The starting design is a 93-residue minibinder that rests two helices and the loop between them against its target, a Bacillota protein containing a HicB-like antitoxin domain.

Target sequence: MTERKSLQYYLNLIYPFKVYPDPEGGYVANIEELPGCVTQAETPEELFIAINNARRGWIEVAYEDGQTIPEPKKD

Starting binder sequence: NPKLTEEEQRAAELARLVIILDKMVEDFKNKKESKKLDKIFANAIKILVKIAERSDKMLDNFLEILEEKAKKGLMPEVAQEVVRELVEERRAQ

Folding the sequences together gives this model.
């Protein structure tokens, strides 16, 4: 068995993300535990949707390819 | 921090972009080959550069860092091509 958890297990994990607002408008977010999981948006609502879509996409691709998927830090 | 000067704020932003990039590079070095993850890497580079475009100095500094890492093979080939195109576009300005 090459993995211990299902895809849905990883999709349900709660990953913190960092937000970097620009004083001139717009937002960037990334999930540090999922390197390359980065997005940008013009509003906070769009940003939340975009980062969750990026998270799901990153996890789905990594899972399909049999990569180790980092879990959120416990501490 | 609202008390940072504009120059200090842009330097802090550049440092954050480099931290994000370094983690992507480390992950690339340690994972199995995946063309789909390579495309995610390349797209992330485009987003980071778009952020760097907020300042000419930040953009120039970040592109220099990207070009160095690309030349060292520290990113997927598709991302290296993106970096080359972005550098060439910048030089044409």
């Amino acid at each position: 068995m090459t993995e211990r958890k299902s895809l849905q297990y990883y999709l349900n994990l709660i990953y913190p993300f960092k937000v970097y607002p620009d004083p001139e408008g717009g937002y960037v977010a990334n999930i540090e535990e999922l390197p390359g999981c980065v997005t940008q948006a013009e509003t906070p609502e769009e940003l939340f949707i975009a980062i969750n879509n990026a998270r799901r996409g990153w996890i789905e691709v990594a899972y399909e390819d049999g990569q180790t998927i980092p879990e959120p830090k416990k501490d | 921090n609202p008390k940072l000067t504009e120059e200090e704020q842009r330097a802090a932003e550049l440092a954050r972009l480099v931290i994000i990039l370094d983690k992507m590079v480390e992950d690339f070095k340690n994972k199995k080959e995946s063309k789909k993850l390579d495309k995610i890497f390349a797209n992330a580079i485009k987003i980071l550069v778009k952020i760097a475009e907020r300042s000419d100095k930040m953009l120039d500094n970040f592109l220099e860092i990207l070009e160095e890492k690309a030349k060292k093979g520290l990113m997927p080939e598709v991302a290296q091509e993106v970096v080359r195109e972005l550098v060439e576009e910048r030089r044409a300005q």

The binder's first helix runs past the target's Tyr20, Asn30, Glu32, Pro35 and Gly36, and its loop meets the target's Asp65 and Gln67. The second helix stretches from Trp58 and Val61, on a target helix, to the target's strand residues Val38, Val28 and Asp22. All the complexes described here are computer models, and the outcomes are predictions drawn from them, with nothing measured.

Q: Ile51, in the binder's second helix, rests on the target's Val28. Is the I51L variant predicted to be a poorer binder than the starting design?

A: Yes, a poorer one, so the start remains the running best. The variant cannot be placed reliably on the target, which leaves no contacts to explain the result.

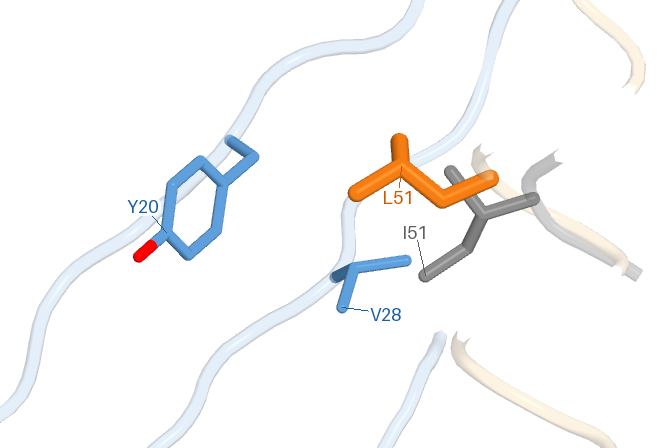
The I51L swap beside the target's Tyr20 and Val28, with the old side chain in gray, the new one in orange and target residues in blue. Dashes in these pictures mark polar contacts in a single prediction; the text counts only contacts that most of the models share.

Q: Arg16, in the binder's first helix, lies against the target's Tyr20. Might the R16E swap make for a weaker binder?

A: Not weaker; it is predicted to be far stronger, and becomes the running best. Glu16 only grazes Tyr20, so direct contacts do not account for the gain. One possibility is that a negative side chain suits the neighborhood of the target's Lys18 better than a positive one.

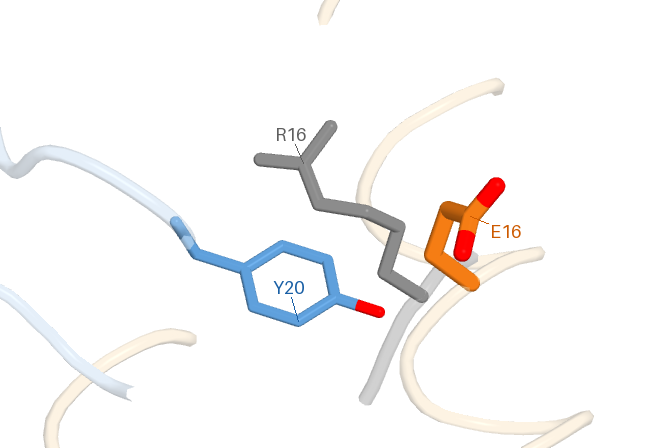
The R16E swap beside the target's Tyr20.

Q: Ser34, in the binder's loop, touches and hydrogen-bonds to the target's Asp65. Would the binder bind better or worse after S34K?

A: Far worse, according to the prediction. Lys34 still touches Asp65, but the hydrogen bond is gone and no salt bridge replaces it. A short hydroxyl group in the right place probably matters more here than an opposite charge on a long, flexible chain.

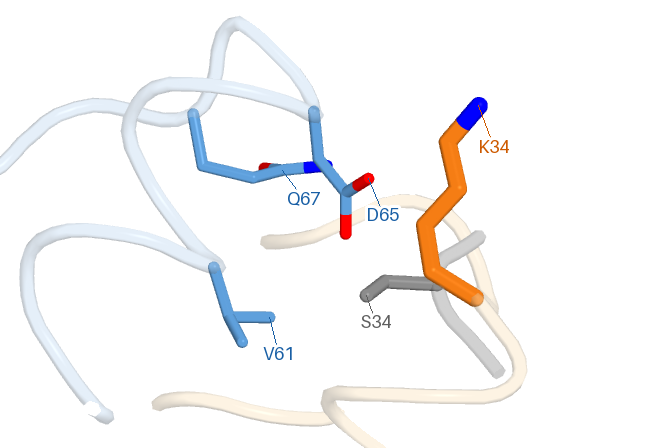
The S34K swap with the target's Val61, Asp65 and Gln67.

Q: Met24, in the binder's first helix, covers the target's Pro35 and Gly36. Would the M24L variant be a stronger or a weaker candidate for binding?

A: Much weaker, the model suggests. Leu24 covers the same pair, while the binder's Ile40 gains contact with the target's Gly36 and the binder's Ala44 loses the target's Val38. Branched leucine may follow this target loop less easily than flexible methionine, disturbing how the second helix sits.

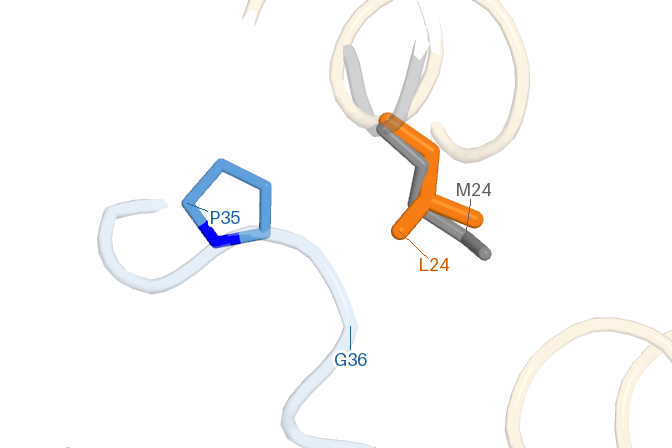
The M24L swap against the target's Pro35 and Gly36.

Q: Lys32, in the binder's loop, makes a backbone hydrogen bond to the target's Gln67. True or false: K32V strengthens predicted binding.

A: False; predicted binding gets weaker. Val32 keeps the backbone bond, so the contacts offer no explanation. Valine branches close to the backbone and may be less comfortable in the shape this loop adopts.

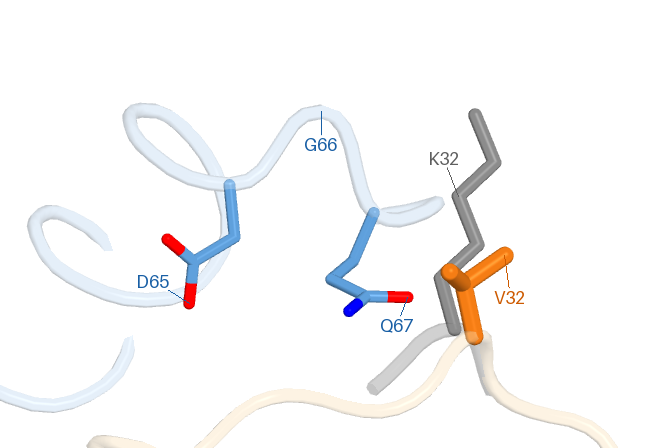
The K32V swap near the target's Asp65, Gly66 and Gln67.

Q: In the binder's second helix, Lys36 touches the target's Val61 and forms a salt bridge with its Glu64, while Ile47 sits on the target's Val28, Val38 and Thr39. What would you expect K36E and I47V together to do to binding, if anything?

A: They are expected to weaken it. Glu36 keeps Val61 but loses the salt bridge, the shorter Val47 no longer reaches Val28, and the binder's Ala44 parts from Val38. Either the lost charge pair or the thinner hydrophobic packing could be responsible.

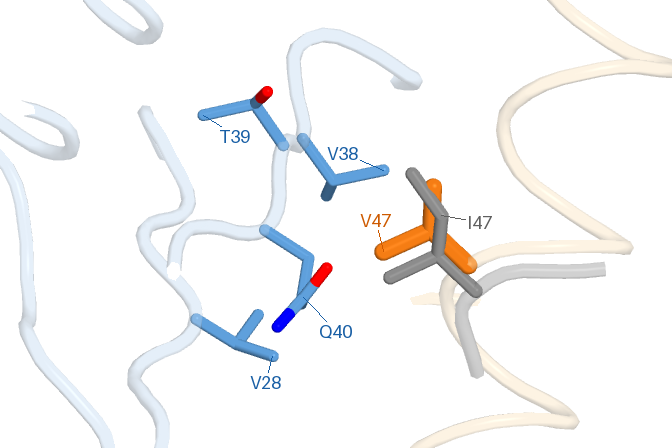
The I47V swap with the target's Val28, Val38, Thr39 and Gln40.

Q: Asp27, in the binder's first helix, leans on the target's Pro35. Is the D27S variant a poorer binder than the running best?

A: No, it is predicted to be about equivalent, and the swap is not carried forward. Ser27 still touches Pro35, and the binder's Lys32 gains a hydrogen bond to the backbone of the target's Gly66. The contact with proline apparently needs no negative charge.

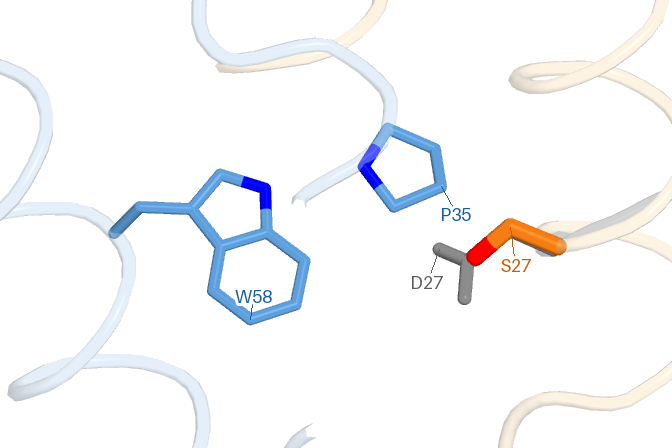
The D27S swap near the target's Pro35 and Trp58.

Q: The binder's Lys23, in the first helix, and Arg54, in the second, form salt bridges with the target's Glu32 and Asp22, respectively. Could you say whether K23L with R54M makes a weaker binder?

A: Yes, a far weaker one in the prediction. No dependable arrangement of the complex emerges, so the new contacts are unknown. Putting hydrophobic side chains opposite two acidic residues may be costly, but neither swap can be blamed separately.

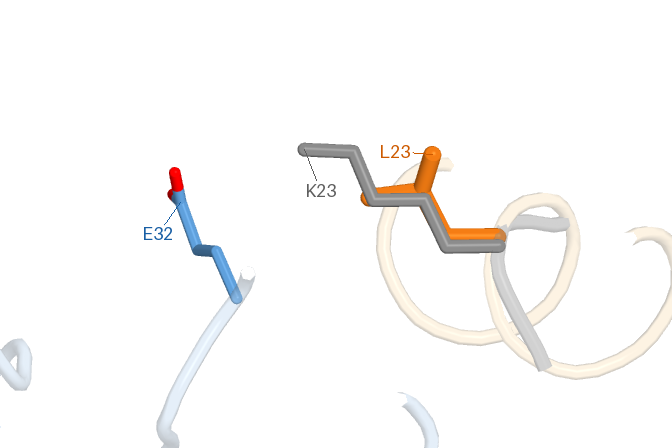
The K23L swap beside the target's Glu32, with the variant laid onto the earlier design's pose.

Q: In the running best, which carries R16E, the second helix's Ile51 still rests on the target's Val28. Would this binder bind better or worse after I51L?

A: Better, by the prediction, and the running best now carries R16E and I51L. Leu51 keeps Val28 and also reaches the target's Tyr20, plausibly because leucine branches farther from the backbone. The same swap did worse alongside the binder's Arg16, so its value appears to depend on position 16, which borders the same tyrosine.

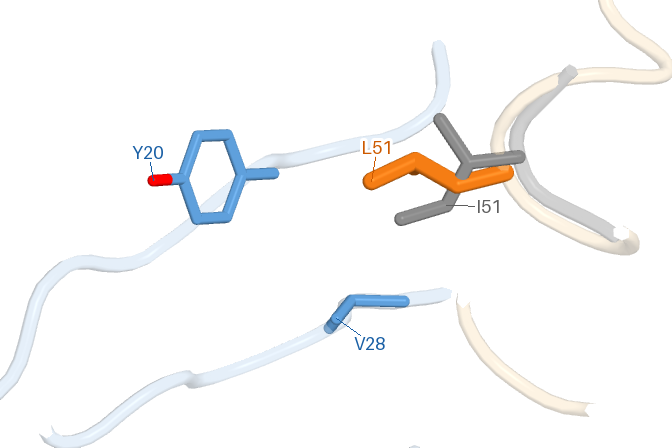
The I51L swap with the target's Tyr20 and Val28.

Q: The binder's loop residue Ser34 hydrogen-bonds to the target's Asp65. Would the S34Q variant be a stronger or a weaker candidate for binding?

A: Weaker, as modelled. Gln34 touches Asp65 without the hydrogen bond, and the binder's Lys31 loses contact with the target's Trp58. Glutamine, like lysine, can donate hydrogen bonds, but both seem too long to make the one serine makes.

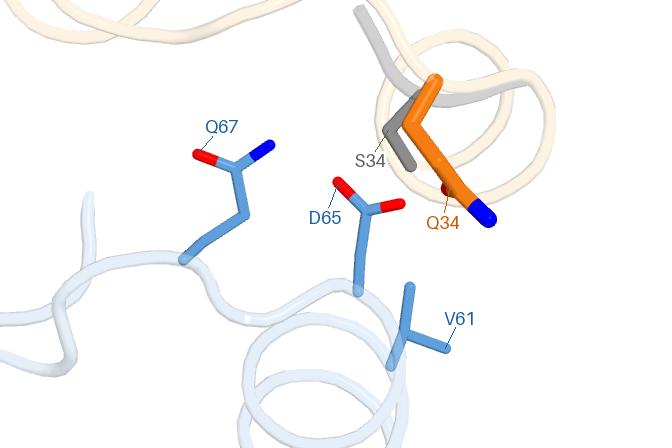
The S34Q swap with the target's Val61, Asp65 and Gln67.

Q: In the binder's second helix, Ile47 covers the target's Val28, Val38 and Thr39, while Arg54 now touches the target's Asp22 and hydrogen-bonds to the backbone of its Pro21. True or false: I47V with R54K strengthens binding.

A: False; computed binding gets weaker. Val47 gives up Thr39, and Lys54 trades both of arginine's contacts for one with the target's Pro23. Each swap preserves chemical character but shortens the side chain, so reach may matter at either position or both.

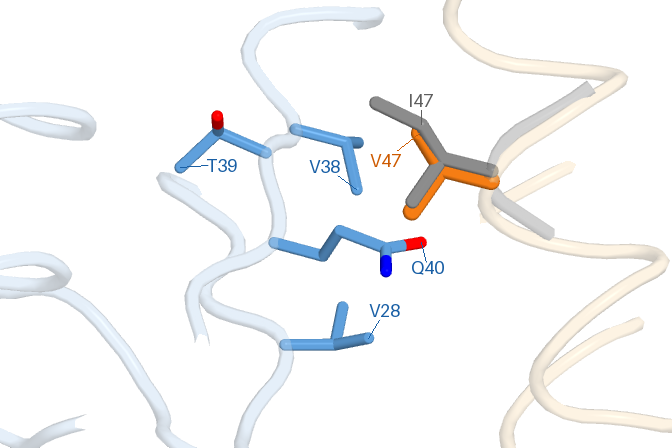
The I47V swap beside the target's Val28, Val38, Thr39 and Gln40.

Q: Lys23, in the binder's first helix, forms a salt bridge with the target's Glu32. What would you expect K23D to do to the strength of binding, if anything?

A: Probably nothing; the prediction is about the same, and the running best stays. Asp23 loses the salt bridge and only brushes the target's Pro35. That bridge seems to contribute little, so its loss alone is unlikely to explain the result of K23L with R54M.

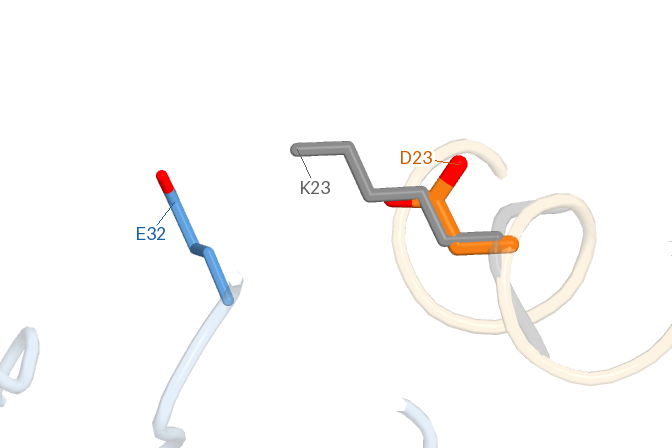
The K23D swap beside the target's Glu32.

Q: The binder's loop residue Lys31 lies against the target's Trp58 and Gln67, and Ile47, in the binder's second helix, covers the target's Val28, Val38 and Thr39. Is the variant with K31Q and I47F a poorer binder than the running best?

A: Yes, it is predicted to be far poorer. Gln31 leaves Trp58 and hardly meets Gln67, while Phe47 exchanges Val28 for the target's Gln40. Elsewhere, the binder's Ser34 settles against the target's Asp65, and the binder's Glu16 is no longer near the target's like-charged Glu32. The aromatic ring may be too bulky for isoleucine's site, though its effect is not isolated.

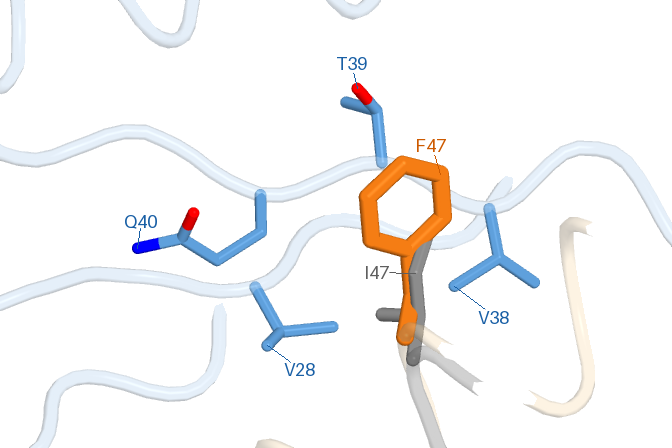
The I47F swap with the target's Val28, Val38, Thr39 and Gln40.

Q: Ala44, in the binder's second helix, nestles against the target's Gly36 and Val38. Might A44S make this a weaker binder?

A: Yes, weaker in the model. Ser44 keeps both contacts and hydrogen-bonds to the Gly36 backbone. The binder's Leu48 also reaches Val38, while its Lys23 loses the salt bridge to the target's Glu32. The new hydrogen bond may not repay the cost of taking a hydroxyl out of water into a snug, largely nonpolar spot.

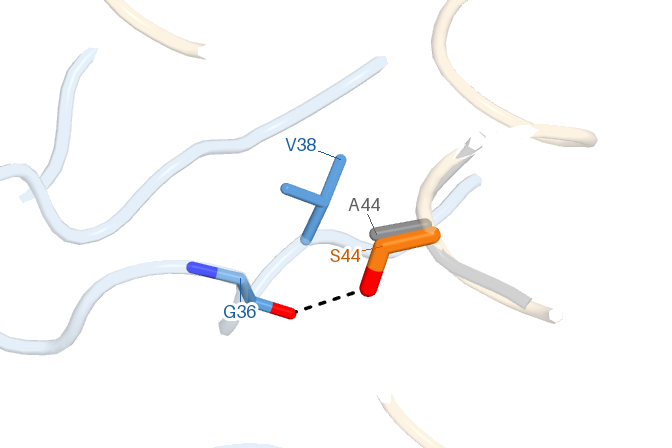
The A44S swap against the target's Gly36 and Val38.

Q: Lys50, in the binder's second helix, makes only glancing contact with the target's Gln40. Would the binder bind better or worse after K50N?

A: Far worse, the prediction says. Asn50 gains a hydrogen bond to Gln40, but the binder's Glu16 loses one that it makes to the target's Tyr20 in the running best. That loss may contribute, as may asparagine's poorer fit in helices or the removal of a positive charge facing an acidic target.

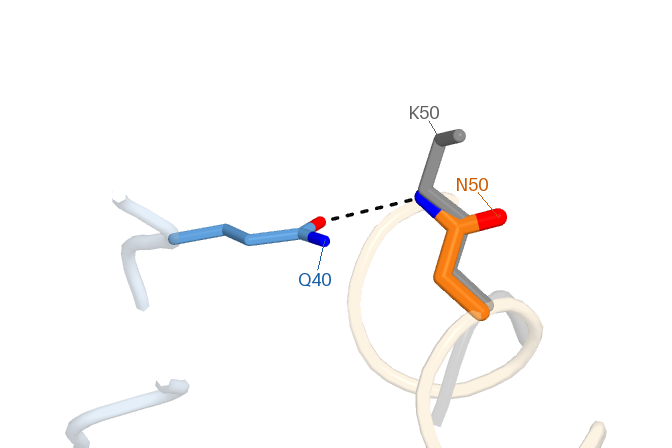
The K50N swap beside the target's Gln40.

Q: Ile19, in the binder's first helix, has no consistent contact with the target, while the binder's loop residue Lys31 lies against the target's Trp58 and Gln67. Would the variant with I19K and K31R be a stronger or a weaker candidate for binding?

A: Stronger, as predicted, and it becomes the running best. Lys19 just reaches the target's Glu32, Arg31 only skims Gln67, and the binder's Leu37 gains contact with Trp58. A positive charge near Glu32 or closer packing on the tryptophan could help, but the credit cannot be assigned to either swap.

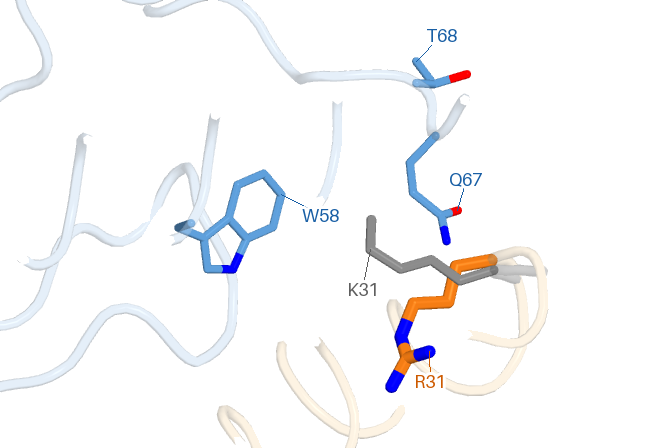
The K31R swap near the target's Trp58, Gln67 and Thr68.

The best design overall carries R16E, I19K, K31R and I51L. It is predicted to bind far better than the start, and its interface is modelled with confidence.

Final binder sequence: NPKLTEEEQRAAELAELVKILDKMVEDFKNRKESKKLDKIFANAIKILVKLAERSDKMLDNFLEILEEKAKKGLMPEVAQEVVRELVEERRAQ

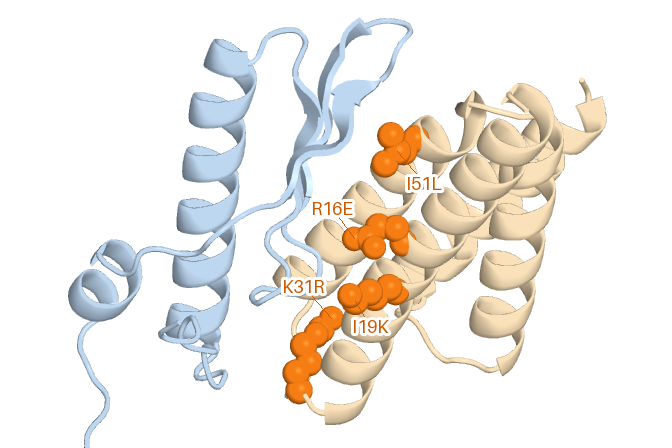
The whole final complex, with the target in pale blue, the binder in pale orange and the side chains that differ from the start as orange spheres.

Against this target, the predictions favor a closely fitted hydrophobic face. The binder's Leu37 and Ile40 cover the target's Trp58, its Met24 and Ala44 meet the target around Gly36, and its Ile20, Ile47 and Leu51 lie on the target's strands. They prefer flexible methionine at binder position 24 and small, nonpolar alanine at 44. Isoleucine looks safest at 47, although its alternatives appear only in paired swaps.

Among polar contacts, the predictions favor glutamate at binder position 16, which in the final model pairs with the target's Lys18 and hydrogen-bonds to its Tyr20. With that glutamate present, leucine is preferred at 51. They also favor the binder's short Ser34 for bonding to the target's Asp65, lysines at binder positions 32 and 50, and, less certainly, the binder's Lys36, Arg54 and the pairing of Lys19 with Arg31. Binder positions 23 and 27 tolerate aspartate and serine, respectively. The predictions argue against long side chains at 34, leucine at 24, valine at 32, and serine at 44 or asparagine at 50, even though those last two each add a hydrogen bond to the target.